The target was an anti-sigma factor antagonist from Streptomyces.

Target sequence: MTPPANPHARTRSSGRFTVVEVTGEIDLATADLLAEHLDAASRRETPDVLVDLRRVEFFDCSGLRALCRAEERARRGGGRLRLVVEGRAVRRLLVAARLTDRFPPLAEIPGEEPEFEE

Starting minibinder sequence: SEDERERLLEIIKELIEELKRMGGDPEDVRILQALYDMYAEDPGAPIESLRRFRRVVREMLAEARRRQ

Computed backbone of the complex, before any changes:
Amino acid sequence: MTPPANPHARTRSSGRFTVVEVTGEIDLATADLLAEHLDAASRRETPDVLVDLRRVEFFDCSGLRALCRAEERARRGGGRLRLVVEGRAVRRLLVAARLTDRFPPLAEIPGEEPEFEE
Amino acid sequence: SEDERERLLEIIKELIEELKRMGGDPEDVRILQALYDMYAEDPGAPIESLRRFRRVVREMLAEARRRQ
């Protein structure tokens, strides 16, 4: 049961993974649009979610809160939620919030070729 | 300005402490405290980033108050 795409979030399959692609600015005004997709992805039995943050333009604690809640939900359902990250902005937030053990960042979606990321 | 930066940091710190006193989610409080430390140690952080941070903490506090 996948929500329709919105300006900030889009969900797709990649093999066994549920991929949530995030774009634009995630802040207090927009975090609920991301959370809608994370909620749907993480409520599956044994979810395997990848949140793709490589194209996000801004990310703050509103976004981190949504990720943490979705990760906990995925874990309670017997699955996992991981992040795909590029650039330093999201990495700085993860380090500052001491979340890198919980969200070790991946550079790419496993099994996909990063053709457009040279 | 440096004065506005310091005033914003003081306000943010007090808002986080109030959220903690109100029984806010301990994980939320921990994350906010860690982000406060990041900004306090970064004199080059844009002032608008601090204003956005204050706004988020205010909203979380308002949510906690509404649960009463």

All structures and binding outcomes here were predicted by a computer model, and none was measured.

Candidate 1, E27L+F53G+E63L, was predicted to bind worse than the starting design. The binder's E27 and E63 had formed salt bridges with target R102 and R65, respectively, while its F53 rested against target C61. Leucine cannot pair with a charge, and glycine has no side chain to replace the ring. Any of these losses could have mattered, but the model could not place the candidate reliably.

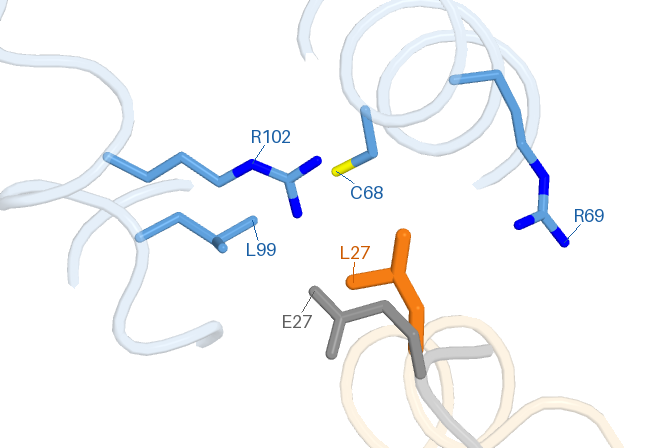
Binder edit E27L near target C68, R69, L99 and R102, with the old side chain in gray, the new one in orange and target residues in blue. Each close-up shows one of several predicted models, with close polar atoms joined by dashes; a bond that most other predictions lack is treated as absent in the text.

Candidate 2 carried A34W+L35Y+V56L and was expected to be a far weaker binder. In the starting sequence, still the working design, A34 lay against target A97, L35 against C61, and V56 against L28 and C61. Every edit added bulk where the proteins already met, so crowding was a plausible cause, although no dependable structure emerged to show it.

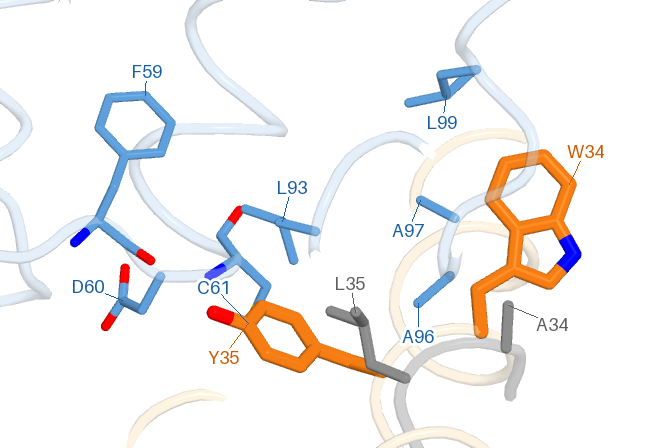
Binder edits L35Y and A34W, with target C61, L93, A96 and A97.

Candidate 3, E63L alone, was inferior by the score. The edit removed the carboxylate through which the binder's third helix paired with target R65. The leucine's position was uncertain, but this isolated change suggested that the charge pair was worth keeping.

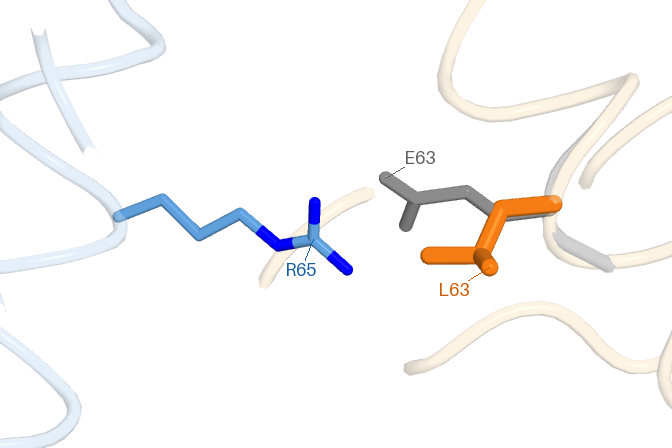
Binder edit E63L beside target R65, laid onto the earlier design's pose.

With D25Q+R30T+D42W+R52M, candidate 4 was less likely to bind, by the model. Binder R30 had hydrogen-bonded to the backbone of target A97, and binder R52 had paired with E25 while lying against F58. The binder's loop residues D25 and D42 had made little or no contact. Threonine lacks arginine's reach and methionine its charge, but without a reliable pose the loss could not be traced to a particular edit.

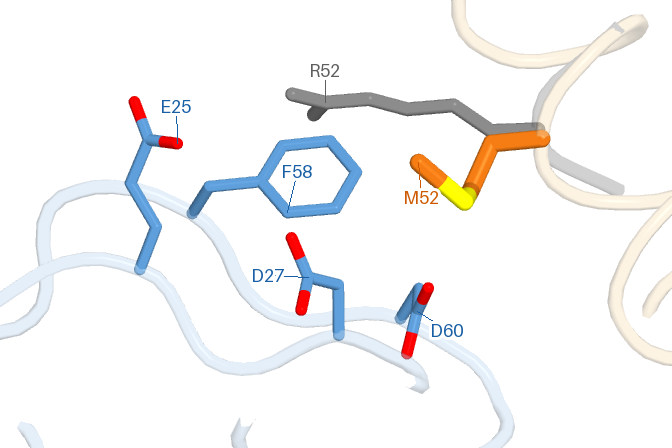
Binder edit R52M, with target E25, D27, F58 and D60.

Candidate 5 made the single edit E59Q and was predicted to bind worse. Binder E59 had packed against target L28, with no salt bridge to the target. Glutamine is nearly the same size and might have packed similarly, so the old contact did not explain the result, and the new ones were unresolved.

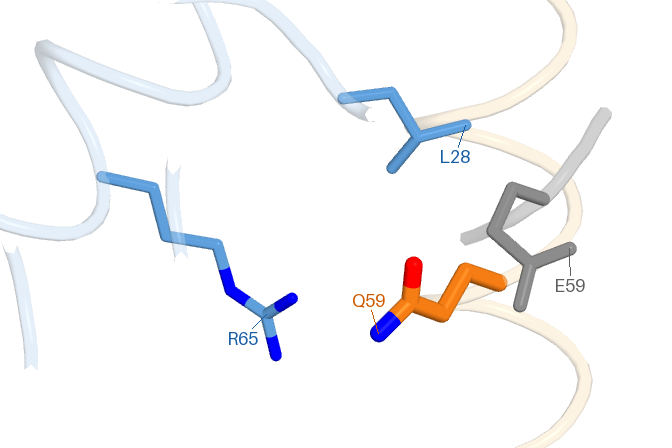
Binder edit E59Q, with target L28 and R65.

Candidate 6, R30E+L35Y+R52F+F53E, was far inferior by the score, and its placement was uncertain. It gave up the arginines that had reached the target's A97 backbone and E25. It also introduced a hydroxyl and a charge where binder L35 and F53 had covered target C61. Lost polar bonds and a poorer match to that nonpolar surface may both have contributed.

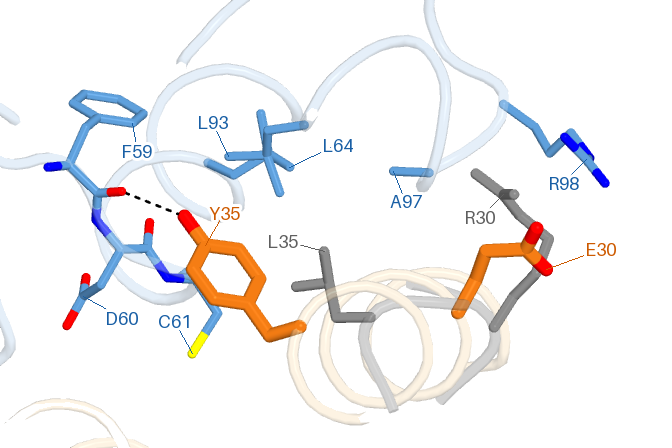
Binder edits L35Y and R30E, with target C61, L64, L93, A97 and R98.

In candidate 7, V56A was predicted to stabilize the complex greatly. The binder's valine had pressed against target L28 and C61, whereas alanine only grazed these residues and S62. Elsewhere, binder I31 gained packing against target A97, and binder M38 against R92. The improvement came even though binder D28 lost its salt bridge to target R69 and binder R67 approached the like charge of target R65. The branched valine may have held the surfaces apart, so that trimming it let the neighboring helix settle. This candidate became the working design.

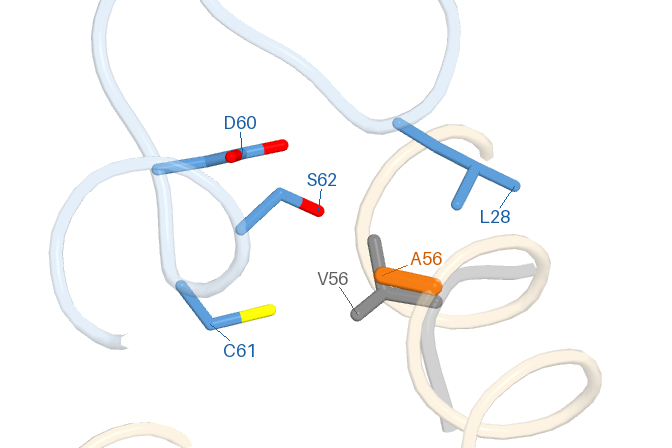
Binder edit V56A, with target L28, D60, C61 and S62.

Candidate 8 added A34V+R52Y+A56H and was much less likely to bind, by the model, than the new working design. Binder A34 had sat lightly beside target A96 and A97, and binder A56 beside L28, C61 and S62. Larger residues may have overfilled these spaces, while tyrosine could not preserve the salt bridges from binder R52 to target E25 and D27. No trustworthy pose was available to separate these effects.

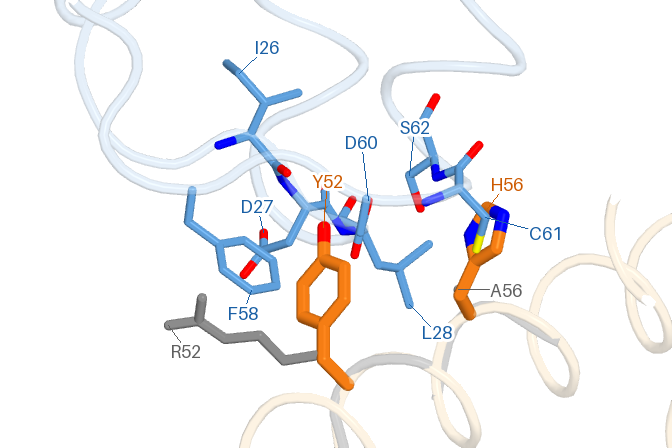
Binder edits R52Y and A56H laid onto the earlier design's pose, with target D27, L28, F58, C61 and S62.

Candidate 9, E27I+S49D+F53L+A56E, was expected to be a much weaker binder. It removed the acid that paired with target R102, shrank the side chain covering target C61, and introduced acids near target F58 and L28. Glutamate at binder position 56 seemed particularly ill-suited to a place where alanine had outperformed valine, though the new contacts could not be established.

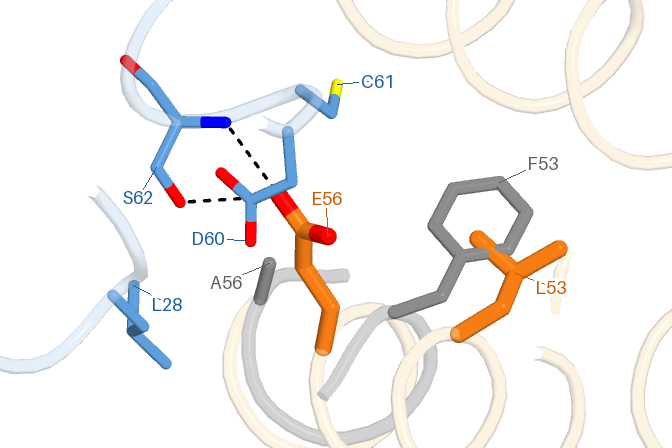
Binder edits A56E and F53L, with target L28, D60, C61 and S62.

The edits of candidate 10, L35F+F53E+E59L, were predicted to destabilize the complex. Binder F35 reached beyond target C61 to D60, L64 and L93, and binder L59 kept the contact with L28, but E53 only brushed C61. Binder D25 and D28 gained salt bridges to target R69, and binder E27 met C68, while I31 and M38 lost their packing against target A97 and R92, respectively. The added contacts apparently did not make up for the packing surrendered.

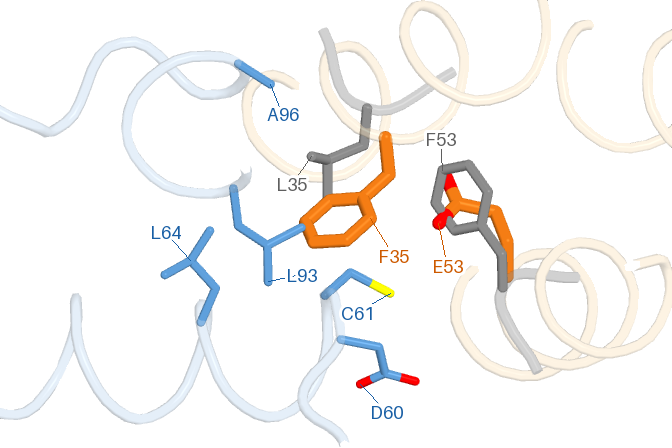
Binder edits L35F and F53E, with target D60, C61, L64, L93 and A96.

Candidate 11 combined L32W+L35I+M38Y+R52L and was predicted to bind far worse. Binder L32 and L35 had lain against target C61, and the flexible binder M38 against R92 and A96. Rigid rings and a differently branched chain may have fitted these surfaces poorly, and leucine at position 52 could not pair with the target's acids. The model did not settle on a bound arrangement.

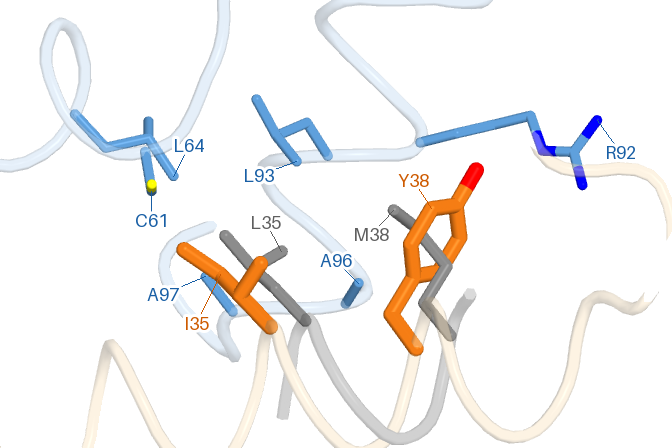
Binder edits L35I and M38Y, with target C61, L64, R92, L93 and A96.

For candidate 12, L35M+R52N+R55N, the model made binding far less likely and left the geometry in doubt. Binder L35 had met target C61, while R55 had only skimmed target L28. Asparagine is short and neutral, a poor substitute for binder R52 in reaching target E25 and D27 along F58, but the accompanying edits may have shared the blame.

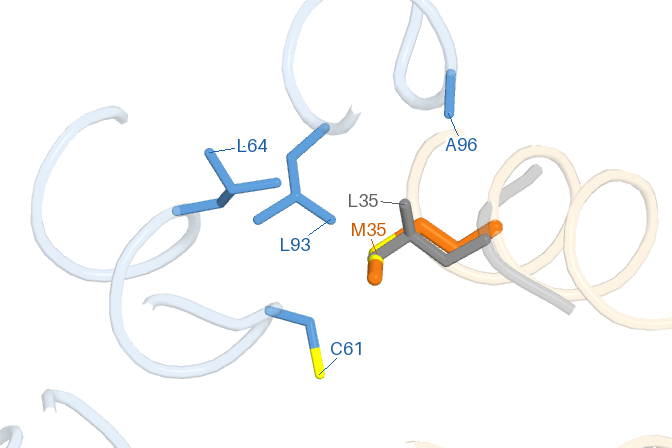
Binder edit L35M, with target C61, L64, L93 and A96.

Candidate 13, the single edit E27D, was far inferior by the score. Binder E27 had formed a salt bridge with target R102, whereas the aspartate made no lasting contact with the target. The charge was unchanged, so in this setting a side chain shorter by one methylene probably could not span the gap. New packing between binder M60 and target C61 did not compensate.

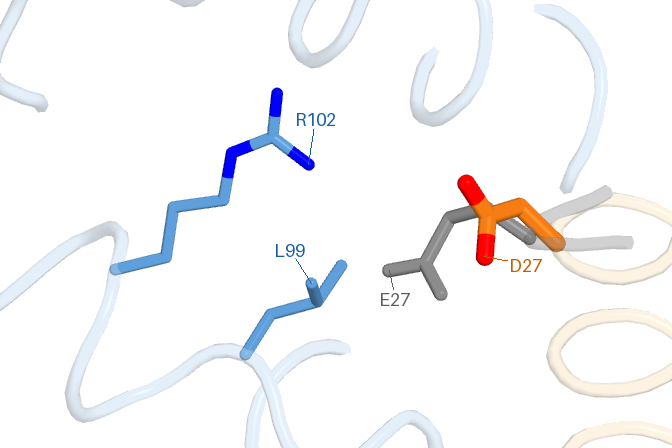
Binder edit E27D, with target L99 and R102.

L32I+D42P+R52V, in candidate 14, was predicted to destabilize the complex severely. In the working design, L32 touched target C61, the loop residue D42 paired with target R92, and R52 paired with target E25 and D27. Neither proline nor valine can form a salt bridge, which offered a likely explanation, although the candidate could not be positioned with confidence.

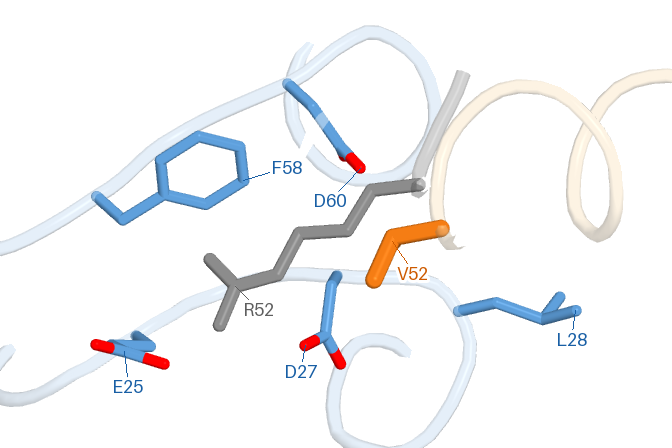
Binder edit R52V, with target E25, D27, L28, F58 and D60.

Candidate 15, M22A+L32N+A34G+M60F, was expected to be a stronger binder. Where binder M60 had packed against target R65, the phenylalanine covered C61 as well. Binder N32 made only slight contact with C61, G34 grazed target A96, and position 22 still had no steady contact. Meanwhile, binder I31 gained packing against target C61 and L64, and binder E27 against C68. An aromatic ring suits both a cysteine sulfur and the long arginine side chain, and smaller residues may have let the second helix sit closer, but no edit was tested alone. All four were carried into the working design.

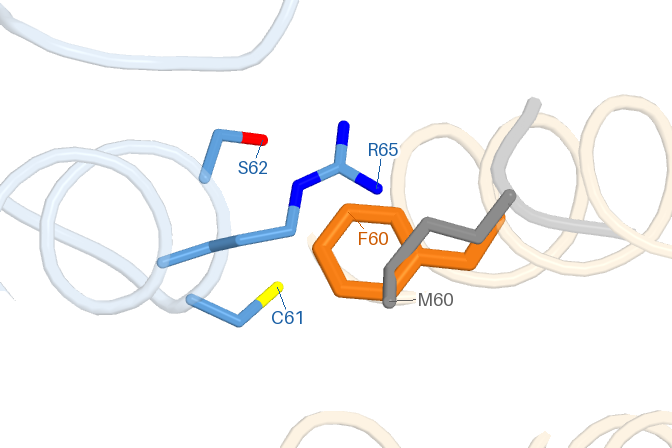
Binder edit M60F, with target C61, S62 and R65.

Candidate 16 repeated E59Q and was predicted to bind about as well as the working design. Glutamine rested against target L28 just as glutamate had, suggesting that the charge was dispensable here. The contacts did not reveal why the same edit had been unfavorable in the starting design. The working design kept E59.

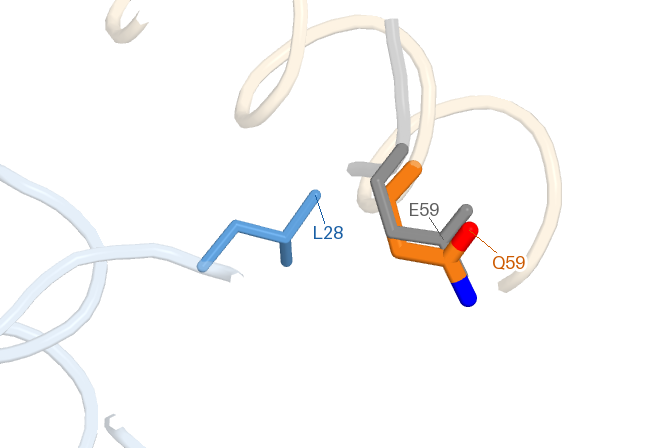
Binder edit E59Q beside target L28.

Candidate 17 brought together E27D+R30Q+S49T and was predicted to bind better. Binder R30 had hydrogen-bonded to the target's A97 backbone while lying near the positive R102. Glutamine kept that bond, also reached the R98 backbone, and removed the like charge. Binder T49 packed against target F58, which serine had only brushed. Binder D27 retained the contact with target C68 and the salt bridge to R102, although it lay near the negative E72. Packing was lost between binder I31 and target A97, and between binder M38 and target L93.

Aspartate thus reached R102 here after failing to do so in candidate 13, perhaps because the intervening edits or the replacement of R30 had altered the local geometry. The gain could not be assigned to any one edit, and all three entered the working design.

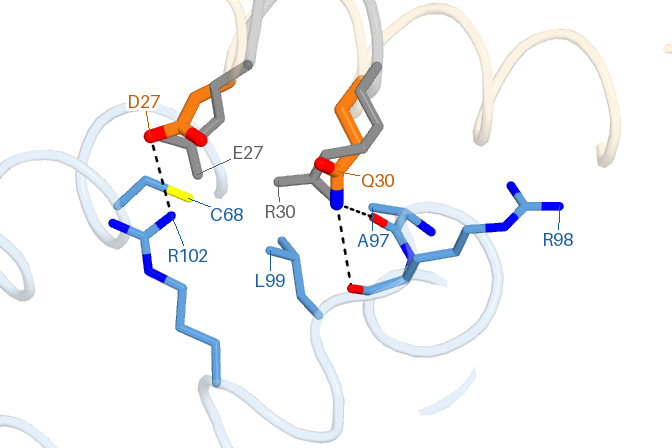
Binder edits E27D and R30Q, with target C68, A97, R98, L99 and R102.

Candidate 18, Q30D+N32S+Q33T+F53Y, was expected to be a far weaker binder. Binder D30 lost the hydrogen bonds to the backbone of target A97 and R98, plausibly because aspartate is shorter and cannot donate to a carbonyl. Binder S32 no longer touched the target steadily, Y53 kept only a light contact with target C61, and position 33 stayed out of contact. Binder L35 also lost its packing against target L64. The loss probably reflected weaker backbone bonding, looser nonpolar packing, or both.

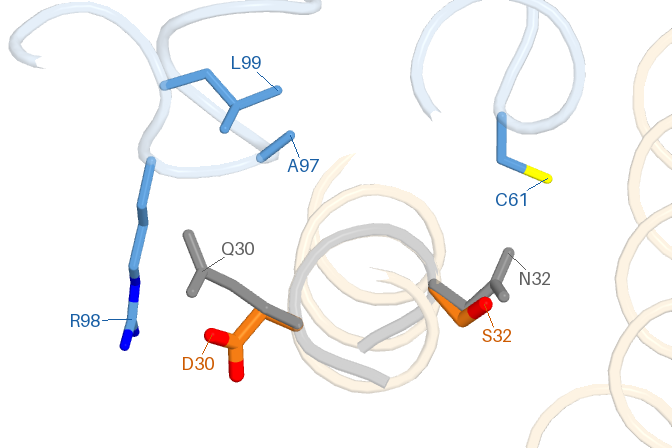
Binder edits Q30D and N32S, with target C61, A97, R98 and L99.

The best design overall was candidate 17, which carried M22A+E27D+R30Q+L32N+A34G+S49T+V56A+M60F and was predicted to bind far better than the starting design.

Final sequence: SEDERERLLEIIKELIEELKRAGGDPDDVQINQGLYDMYAEDPGAPIETLRRFRRAVREFLAEARRRQ

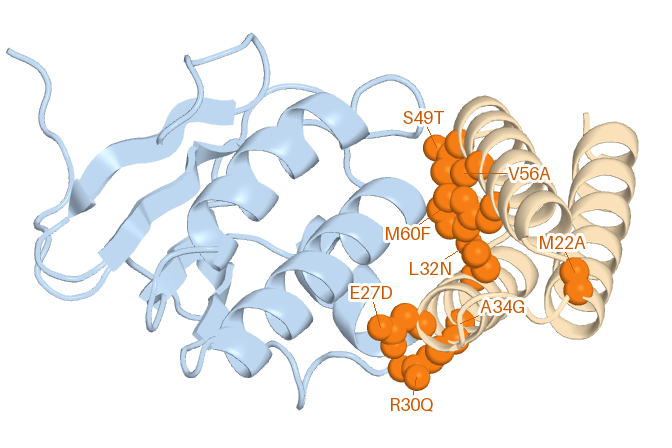
The whole final complex, with the target in pale blue, the binder in pale orange and side chains that differ from the start as orange spheres.

The predictions favored a binder that covered target C61 and its surroundings with nonpolar side chains, supplied here by I31, L35, F53 and F60, with M38 extending the packing to target R92 and A96. They also favored a small residue at binder position 56, where alanine gave the only improvement traced to a single edit.

Around this center, the preferred design matched the target's charges. Acids at binder positions 28 and 63 faced target R65, an acid at 42 faced R92, and an acid at 27 needed enough reach to meet R102. Binder R52 paired with target E25 and D27 and joined T49 against target F58, while a neutral hydrogen-bond donor at binder position 30 met the backbone of target A97 and R98.

The predictions disfavored replacing binder E63 with leucine. They also disfavored every candidate that enlarged position 34 or 56, replaced L35, R52 or F53, or put an acid at 30, although those edits always came with others. Even conservative edits at binder positions 27 and 59 fared differently as the surrounding sequence changed, so neither could be assumed harmless.